Q: The target is UPF0102 protein DXB15_03245 from Eubacteriales.

Target sequence: MNTHELGTTQEQRVADWMQQRGFYIVEKNFRCKFGEIDLIAKKDGYLIFVEVKYRSNEQYGAPREAVDWRKRQRISNAAVFYLKRYGYSMEHPCRFDVAEVSQDSIYLMENAFDYCGSFR

Starting minibinder sequence: RSRSSSRRSFAARFSEDAWEMLRGFLEGMPDATDELAERAVEIAKERGLDAESTFDAAFEFDERGEPLEAFIEAIR

In silico complex, binder last:
């Protein structure tokens, strides 16, 4: 068995967790030349772009850190690419969520950051 | 659930920075340079083209692997 194939196990944990809460998982590990998106989901009319972020238990109690600016730009750019490739309107409701994963739990931060694409 | 009656979309933020978004996208095309991407944006503006429509056209050229110079010739 190959642990690299299990390297997306945490993303699968998040996908399963979200499905149990009414999300529909559209795609995992979307990649394009401008960036990557860990999970893409739909719920309540939204197309939701999800970054999976690991948080160690040592950080429990500390303020949550936002996804850094460059990563947010890469995710935003990949989201625009996804919309164009699959024919979604740029006016389609979208949001960016962060799923924080620890050994014991998953926390979904909805609307964790705003679109900030620049392709640079 | 997020409420809020206000809904945010890409369209509003995309439109505010549409020319900068296009310029950044063009810089990712084959054979791109900052100068060539800048020239492409200026040509599009001189022709009165809409930034989003220009972006859509550039996207199609990029999907075909076409170089930025080919896109510039198409809009010149």
């Amino acid at each position: 068995m190959n642990t690299h194939e299990l390297g997306t196990t945490q993303e699968q944990r998040v996908a399963d967790w979200m499905q149990q809460r009414g999300f529909y998982i559209v795609e995992k590990n979307f990649r394009c030349k401008f960036g990557e998106i860990d999970l893409i989901a739909k719920k309540d009319g939204y197309l939701i772009f999800v970054e999976v972020k690991y948080r160690s238990n040592e950080q429990y109690g500390a303020p949550r850190e936002a996804v850094d600016w460059r990563k947010r730009q890469r995710i935003s750019n990949a989201a625009v690419f996804y919309l164009k490739r699959y024919g979604y309107s740029m006016e389609h409701p979208c949001r960016f969520d962060v799923a924080e994963v620890s050994q014991d739990s998953i926390y979904l931060m909805e609307n964790a950051f705003d679109y900030c694409g620049s392709f640079r | 659930r997020s409420r809020s009656s206000s809904r945010r979309s890409f369209a509003a933020r995309f439109s505010e920075d549409a020319w900068e978004m296009l310029r950044g996208f063009l810089e990712g095309m084959p054979d791109a340079t900052d100068e060539l991407a800048e020239r492409a944006v200026e040509i599009a503006k001189e022709r009165g083209l809409d930034a989003e429509s220009t972006f859509d056209a550039a996207f199609e050229f990029d999907e075909r692997g076409e170089p930025l110079e080919a896109f510039i010739e198409a809009i010149r």

A: All structures and binding changes here are computed by a model that assesses predicted interfaces; none is measured.

Q: What does the binder replacement F59Y do?

A: It ranks lower than the start, which remains the reference, meaning the best design so far. F59, on binder helix 3, rests against target F81, K84 and R85. Tyrosine adds only a hydroxyl, but the mutant has no reliable modelled placement, so contacts cannot explain the loss.

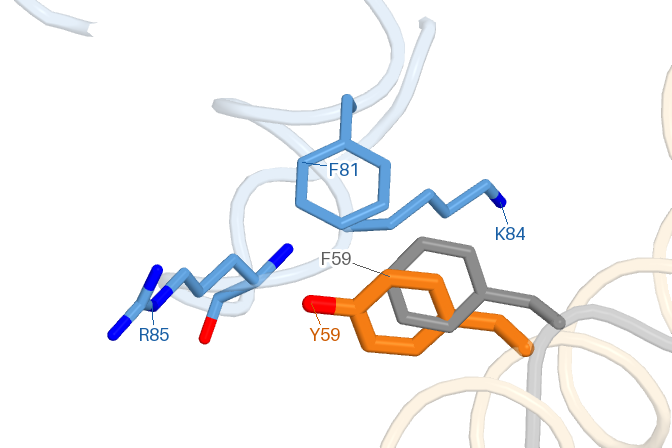
F59Y beside target F81, K84 and R85, with the old side chain gray, the new one orange and target residues blue. Dashes in these pictures mark polar contacts in a single prediction; the description keeps to bonds found in a majority of the models.

Q: And R13W, on helix 1?

A: Predicted affinity decreases. Binder R13 lies against target D114 and Y115 and forms a salt bridge with D114. Tryptophan cannot supply that charge pairing, which may matter, though its own position is uncertain.

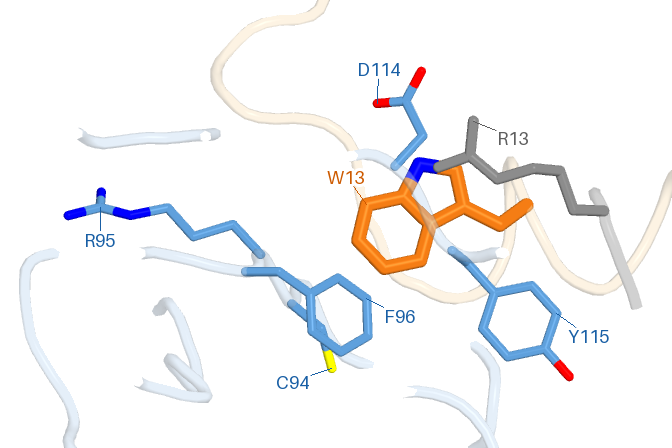
R13W with target C94, R95, F96, D114 and Y115.

Q: What about F10L/S15R?

A: This gives a large predicted gain and becomes the reference. Leucine keeps contact with target L83, M90, C94 and Y115 but gives up A79, V80 and F96. Binder S15 has no stable partner, whereas R15 forms a salt bridge with target E91. Elsewhere, binder E20 loses its bridge to target R120. The new charge pair plausibly helps, but neither replacement is tested alone.

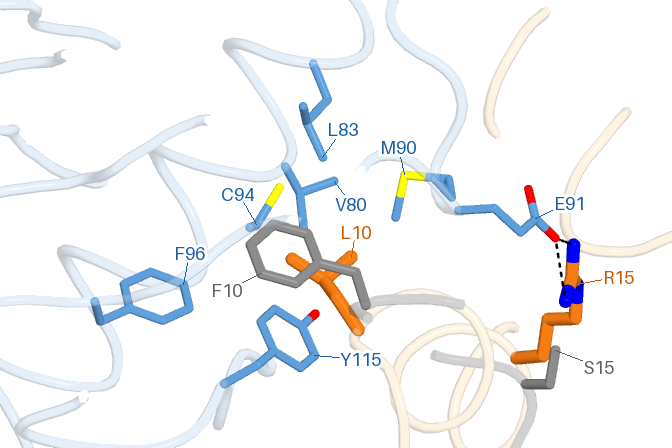
F10L/S15R among target V80, L83, M90, E91, C94, F96 and Y115.

Q: How does D56E compare with that reference?

A: It is predicted to be harmful. On helix 3, glutamate preserves aspartate's salt bridge to target K84 and adds packing against it, so the contacts offer no clear reason.

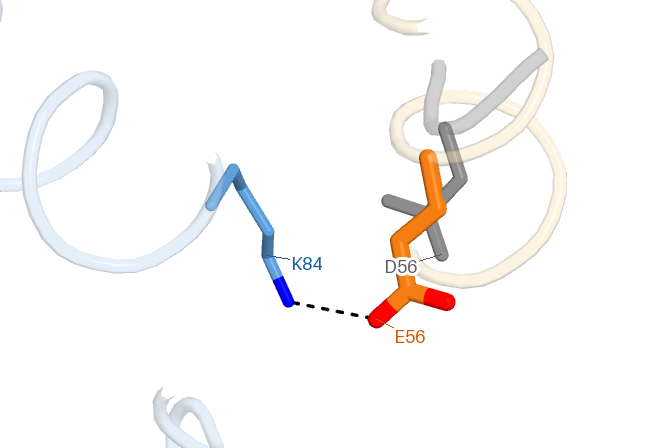
D56E next to target K84.

Q: What happens with R7P/G24S?

A: The mutant ranks lower. Proline removes the salt bridge from binder loop residue R7 to target D114. On helix 1, glycine grazes target F34 and F119, and serine only F34. Binder F25 and F55 also lose contact with target F119. Either replacement could be responsible.

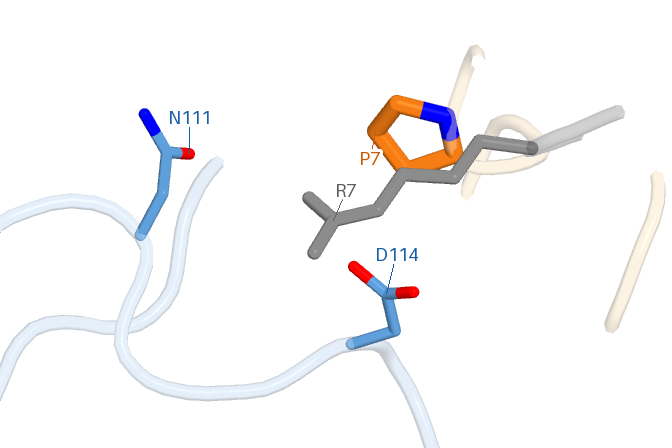
R7P near target N111 and D114.

Q: And A11F/D56Y?

A: Predicted affinity decreases sharply. In the reference, the small binder A11 sits against target M90 and E91, while binder D56 pairs with target K84. Crowding and a lost charge are both possible, but the modelled complex is too uncertain to tell.

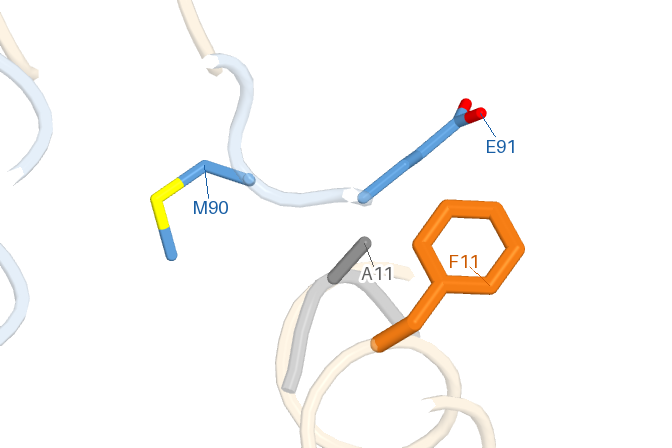
A11F beside target M90 and E91.

Q: How does L10F/M21N fare?

A: It ranks higher and becomes the reference, with R15 retained. Restoring binder F10 recovers contact with target A79, V80 and F96. On helix 1, M21 lies along target G117, S118 and F119, whereas N21 touches F119 and hydrogen bonds to its backbone. Binder R13 also gains packing against target D114. This mutant alone cannot separate the two replacements.

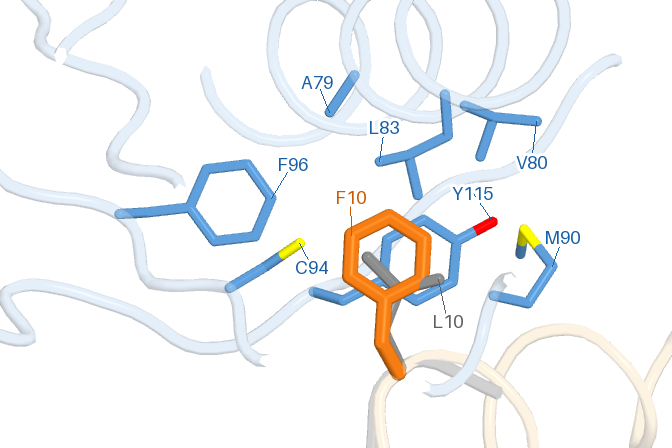
L10F among target A79, V80, L83, M90, C94, F96 and Y115.

Q: What if N21M puts methionine back on its own?

A: That is a large predicted loss. Methionine regains contact with target G117 and S118 but cannot make the hydrogen bond to the F119 backbone. Binder R13 trades packing on target D114 for a bond to the Y115 backbone, and binder D56 loses packing on target K84. This isolates N21 as helpful in the predictions, probably because its amide satisfies an exposed backbone group in the target loop.

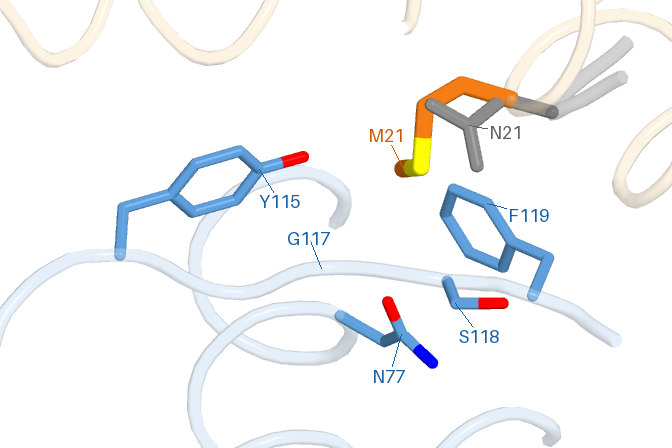
N21M with target N77, Y115, G117, S118 and F119.

Q: What does F25M/F55I do?

A: The pair is predicted to be harmful. At binder position 25, methionine keeps target F81 and F119 but loses F34. At position 55, isoleucine keeps target K84 but loses V80 and F119. Binder E52 loses its salt bridge to target K84 and D56 its packing there, although binder E20 gains a bridge to target R120. The broad aromatic rings seem to cover this hydrophobic surface better, but their separate contributions are unknown.

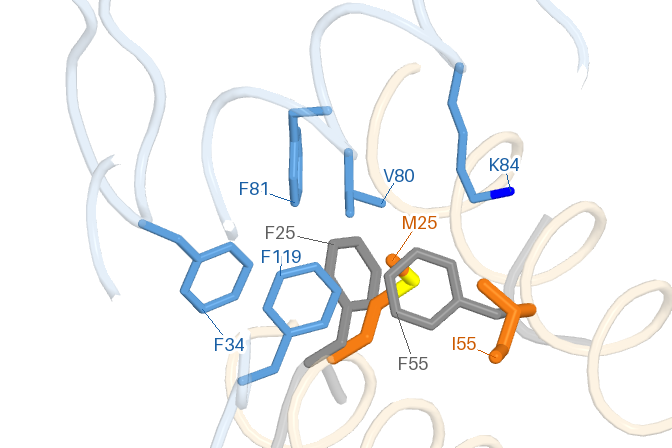
F25M/F55I with target F34, V80, F81, K84 and F119.

Q: And D56W/F59Y, both on helix 3?

A: This mutant ranks far lower. Tryptophan touches target V80 and K84 but gives up the salt bridge, while tyrosine keeps target F81 and K84 and loses R85. Binder E52 also loses its bridge to target K84, and binder F55 its contact with target V80. Depriving that lysine of acidic partners may account for part of the loss.

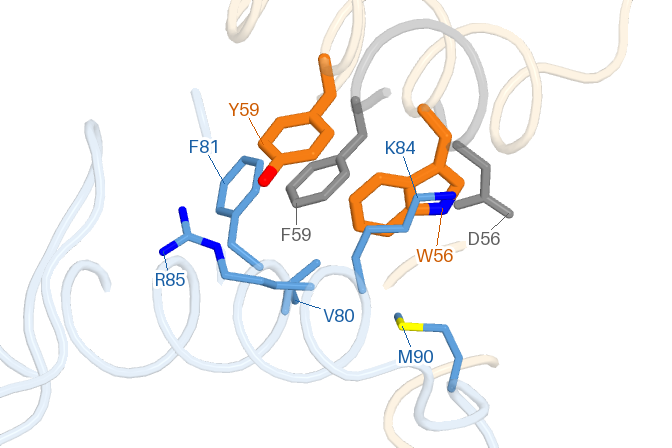
D56W/F59Y with target V80, F81, K84, R85 and M90.

Q: What about G24A/F59D?

A: There is a large predicted loss, with no dependable arrangement of the complex. Binder G24 lightly brushes target F34, F119 and R120, and may have little room for a methyl group. Aspartate removes the binder ring that covers target F81, K84 and R85. The cost cannot be assigned to either replacement.

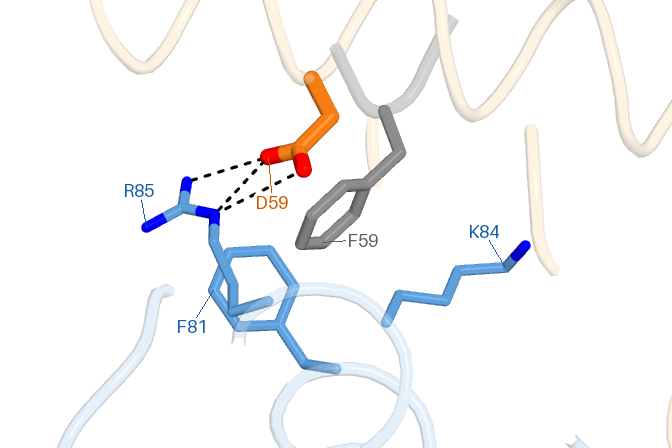
F59D beside target F81, K84 and R85.

Q: How does F14I/N21S compare?

A: It ranks far lower. In the reference, binder F14 nestles against target V80, M90 and Y115, and binder N21 bonds to the backbone of target F119. The smaller replacements may fall short of these partners, but the mutant cannot be positioned with confidence.

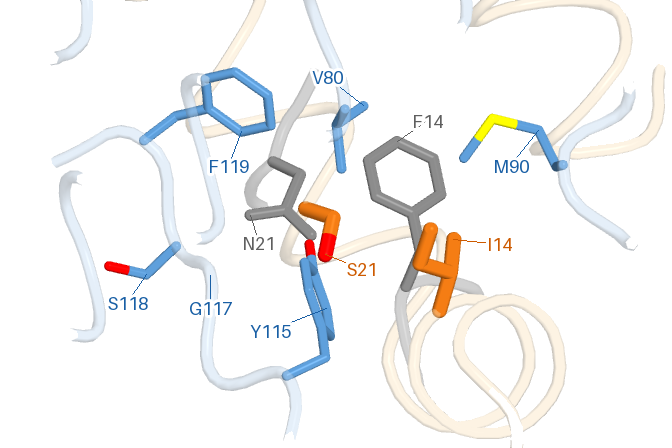
F14I/N21S with target V80, M90, Y115, G117, S118 and F119.

Q: What does N21Q do, with the same amide on a longer side chain?

A: Predicted affinity decreases. Glutamine still touches target F119, but its hydrogen bond moves to the backbone of target G117. Binder R13 also loses its packing and salt bridge with target D114. Reach appears to matter here as well as polarity.

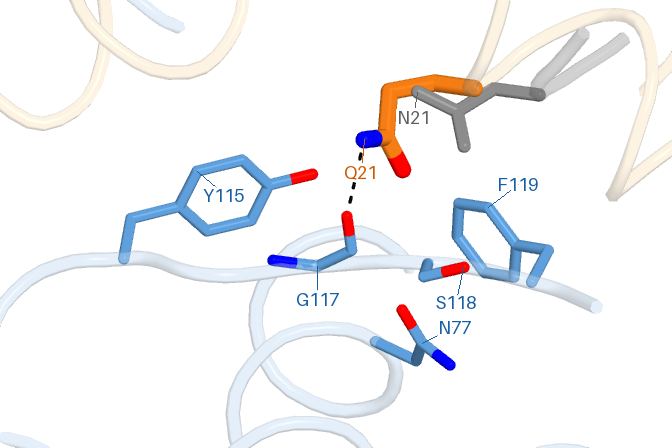
N21Q with target N77, Y115, G117, S118 and F119.

Q: And E20D/F59S?

A: Together they are predicted to be very harmful. Binder D20 keeps contact with target R120 and adds a salt bridge, and binder A11 gains a backbone hydrogen bond with target M90. Serine, however, holds none of phenylalanine's contacts with target F81, K84 and R85. That missing packing probably outweighs the new polar contacts.

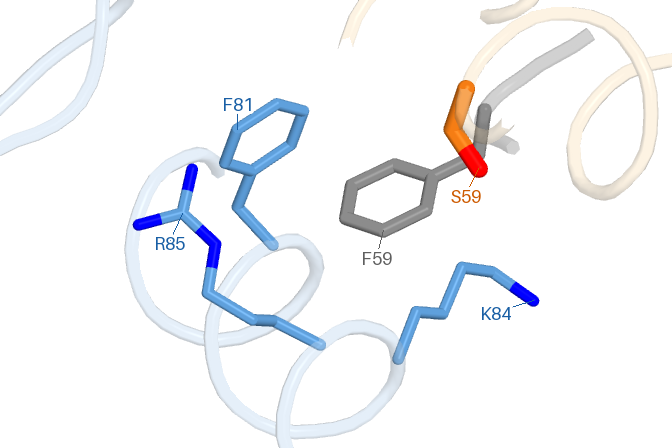
F59S beside target F81, K84 and R85.

Q: What happens with D56W alone?

A: Predicted affinity decreases greatly. Tryptophan again reaches target V80 and K84 at the expense of the salt bridge. On helix 1, binder R13 loses its hold on target D114, and binder F14 loses target Y115. The bulky ring may shift how the whole binder sits. Since glutamate also ranks lower at position 56, size seems to count alongside charge.

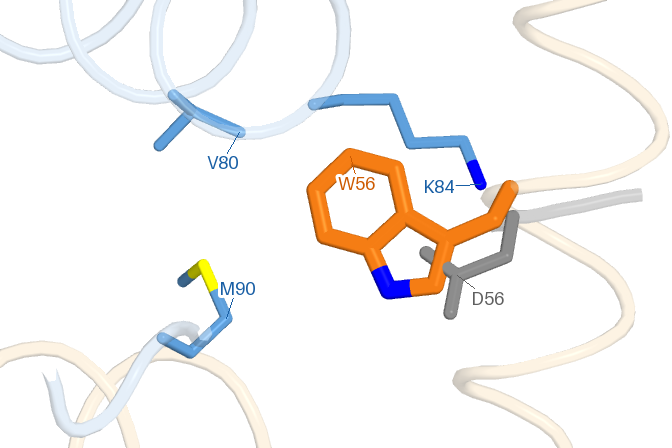
D56W with target V80, K84 and M90.

Q: How about combining R13W/D56E?

A: The result is a large predicted loss. Tryptophan spreads over target Y115, C116, G117 and F119 but abandons D114, while glutamate keeps the bridge to target K84 without the packing. Binder F14 loses target V80 and Y115, and binder E52 its bridge to K84. New contacts from binder S9 to target E91 and from binder A11 to target M90 apparently do not compensate.

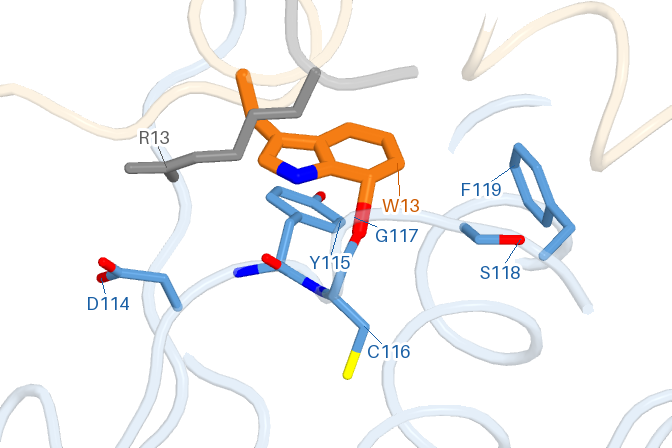
R13W with target D114, Y115, C116, G117, S118 and F119.

Q: What does F59N do?

A: It ranks far lower. Asparagine only skims target F81 and K84 and no longer contacts R85, which also loses its salt bridge with binder E63. This single replacement suggests that the site favors a nonpolar ring against target F81 and the hydrocarbon stems of K84 and R85.

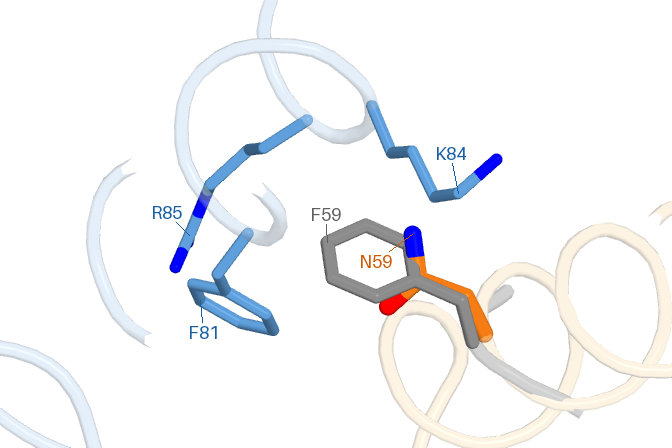
F59N beside target F81, K84 and R85.

Q: And G28S, on helix 1?

A: Predicted affinity increases, and this mutant becomes the reference. Serine retains glycine's backbone hydrogen bond to target K33, adds a side-chain bond to it, and rests against target K33 and F34. A small hydroxyl-bearing side chain seems able to engage this loop without displacing other contacts.

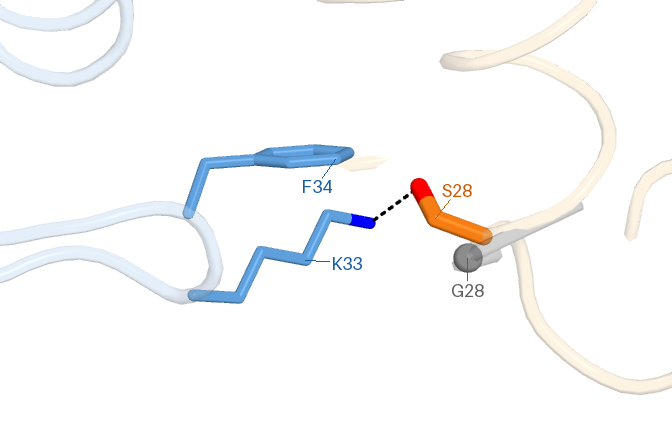
G28S beside target K33 and F34.

Q: Which design ranks highest overall?

A: The one carrying S15R/M21N/G28S, with a confidently modelled interface and a large predicted gain over the start.

Its sequence: RSRSSSRRSFAARFREDAWENLRGFLESMPDATDELAERAVEIAKERGLDAESTFDAAFEFDERGEPLEAFIEAIR

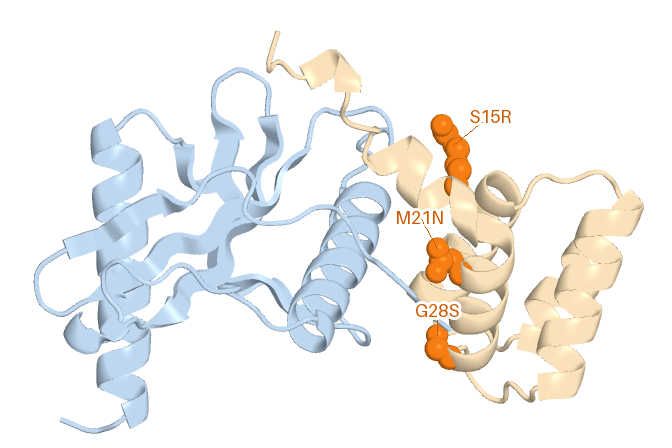
The whole final complex, with the target pale blue, the binder pale orange and the side chains of S15R/M21N/G28S as orange spheres.

Q: What does this target want from a binder?

A: The predictions favor a hydrophobic face bordered by matched charges. Binder F10 and F14 cover the target patch around V80, M90 and Y115, although phenylalanine is not shown to beat leucine at position 10. Binder F25 meets target F34 and F81, and binder F55 meets target K84 and F119. Binder F59 covers target F81, K84 and R85, and every mutant that replaces it ranks lower.

Around that face, the favored design pairs binder R7 and R13 with target D114, and binder R15 with target E91. Acidic binder residues meet the target's basic ones: E52 and D56 pair with K84, D62 with K33, and E63 with R85. Single replacements support short polar side chains at the target's loops, with binder N21 bonding to the backbone of target F119 and binder S28 to target K33.

The predictions argue against trading the charge of binder R13 or D56 for aromatic bulk, putting methionine at position 21, or making position 59 polar. Even the conservative replacements F59Y, D56E and N21Q bring predicted losses, so length and shape appear to matter as well as chemical class.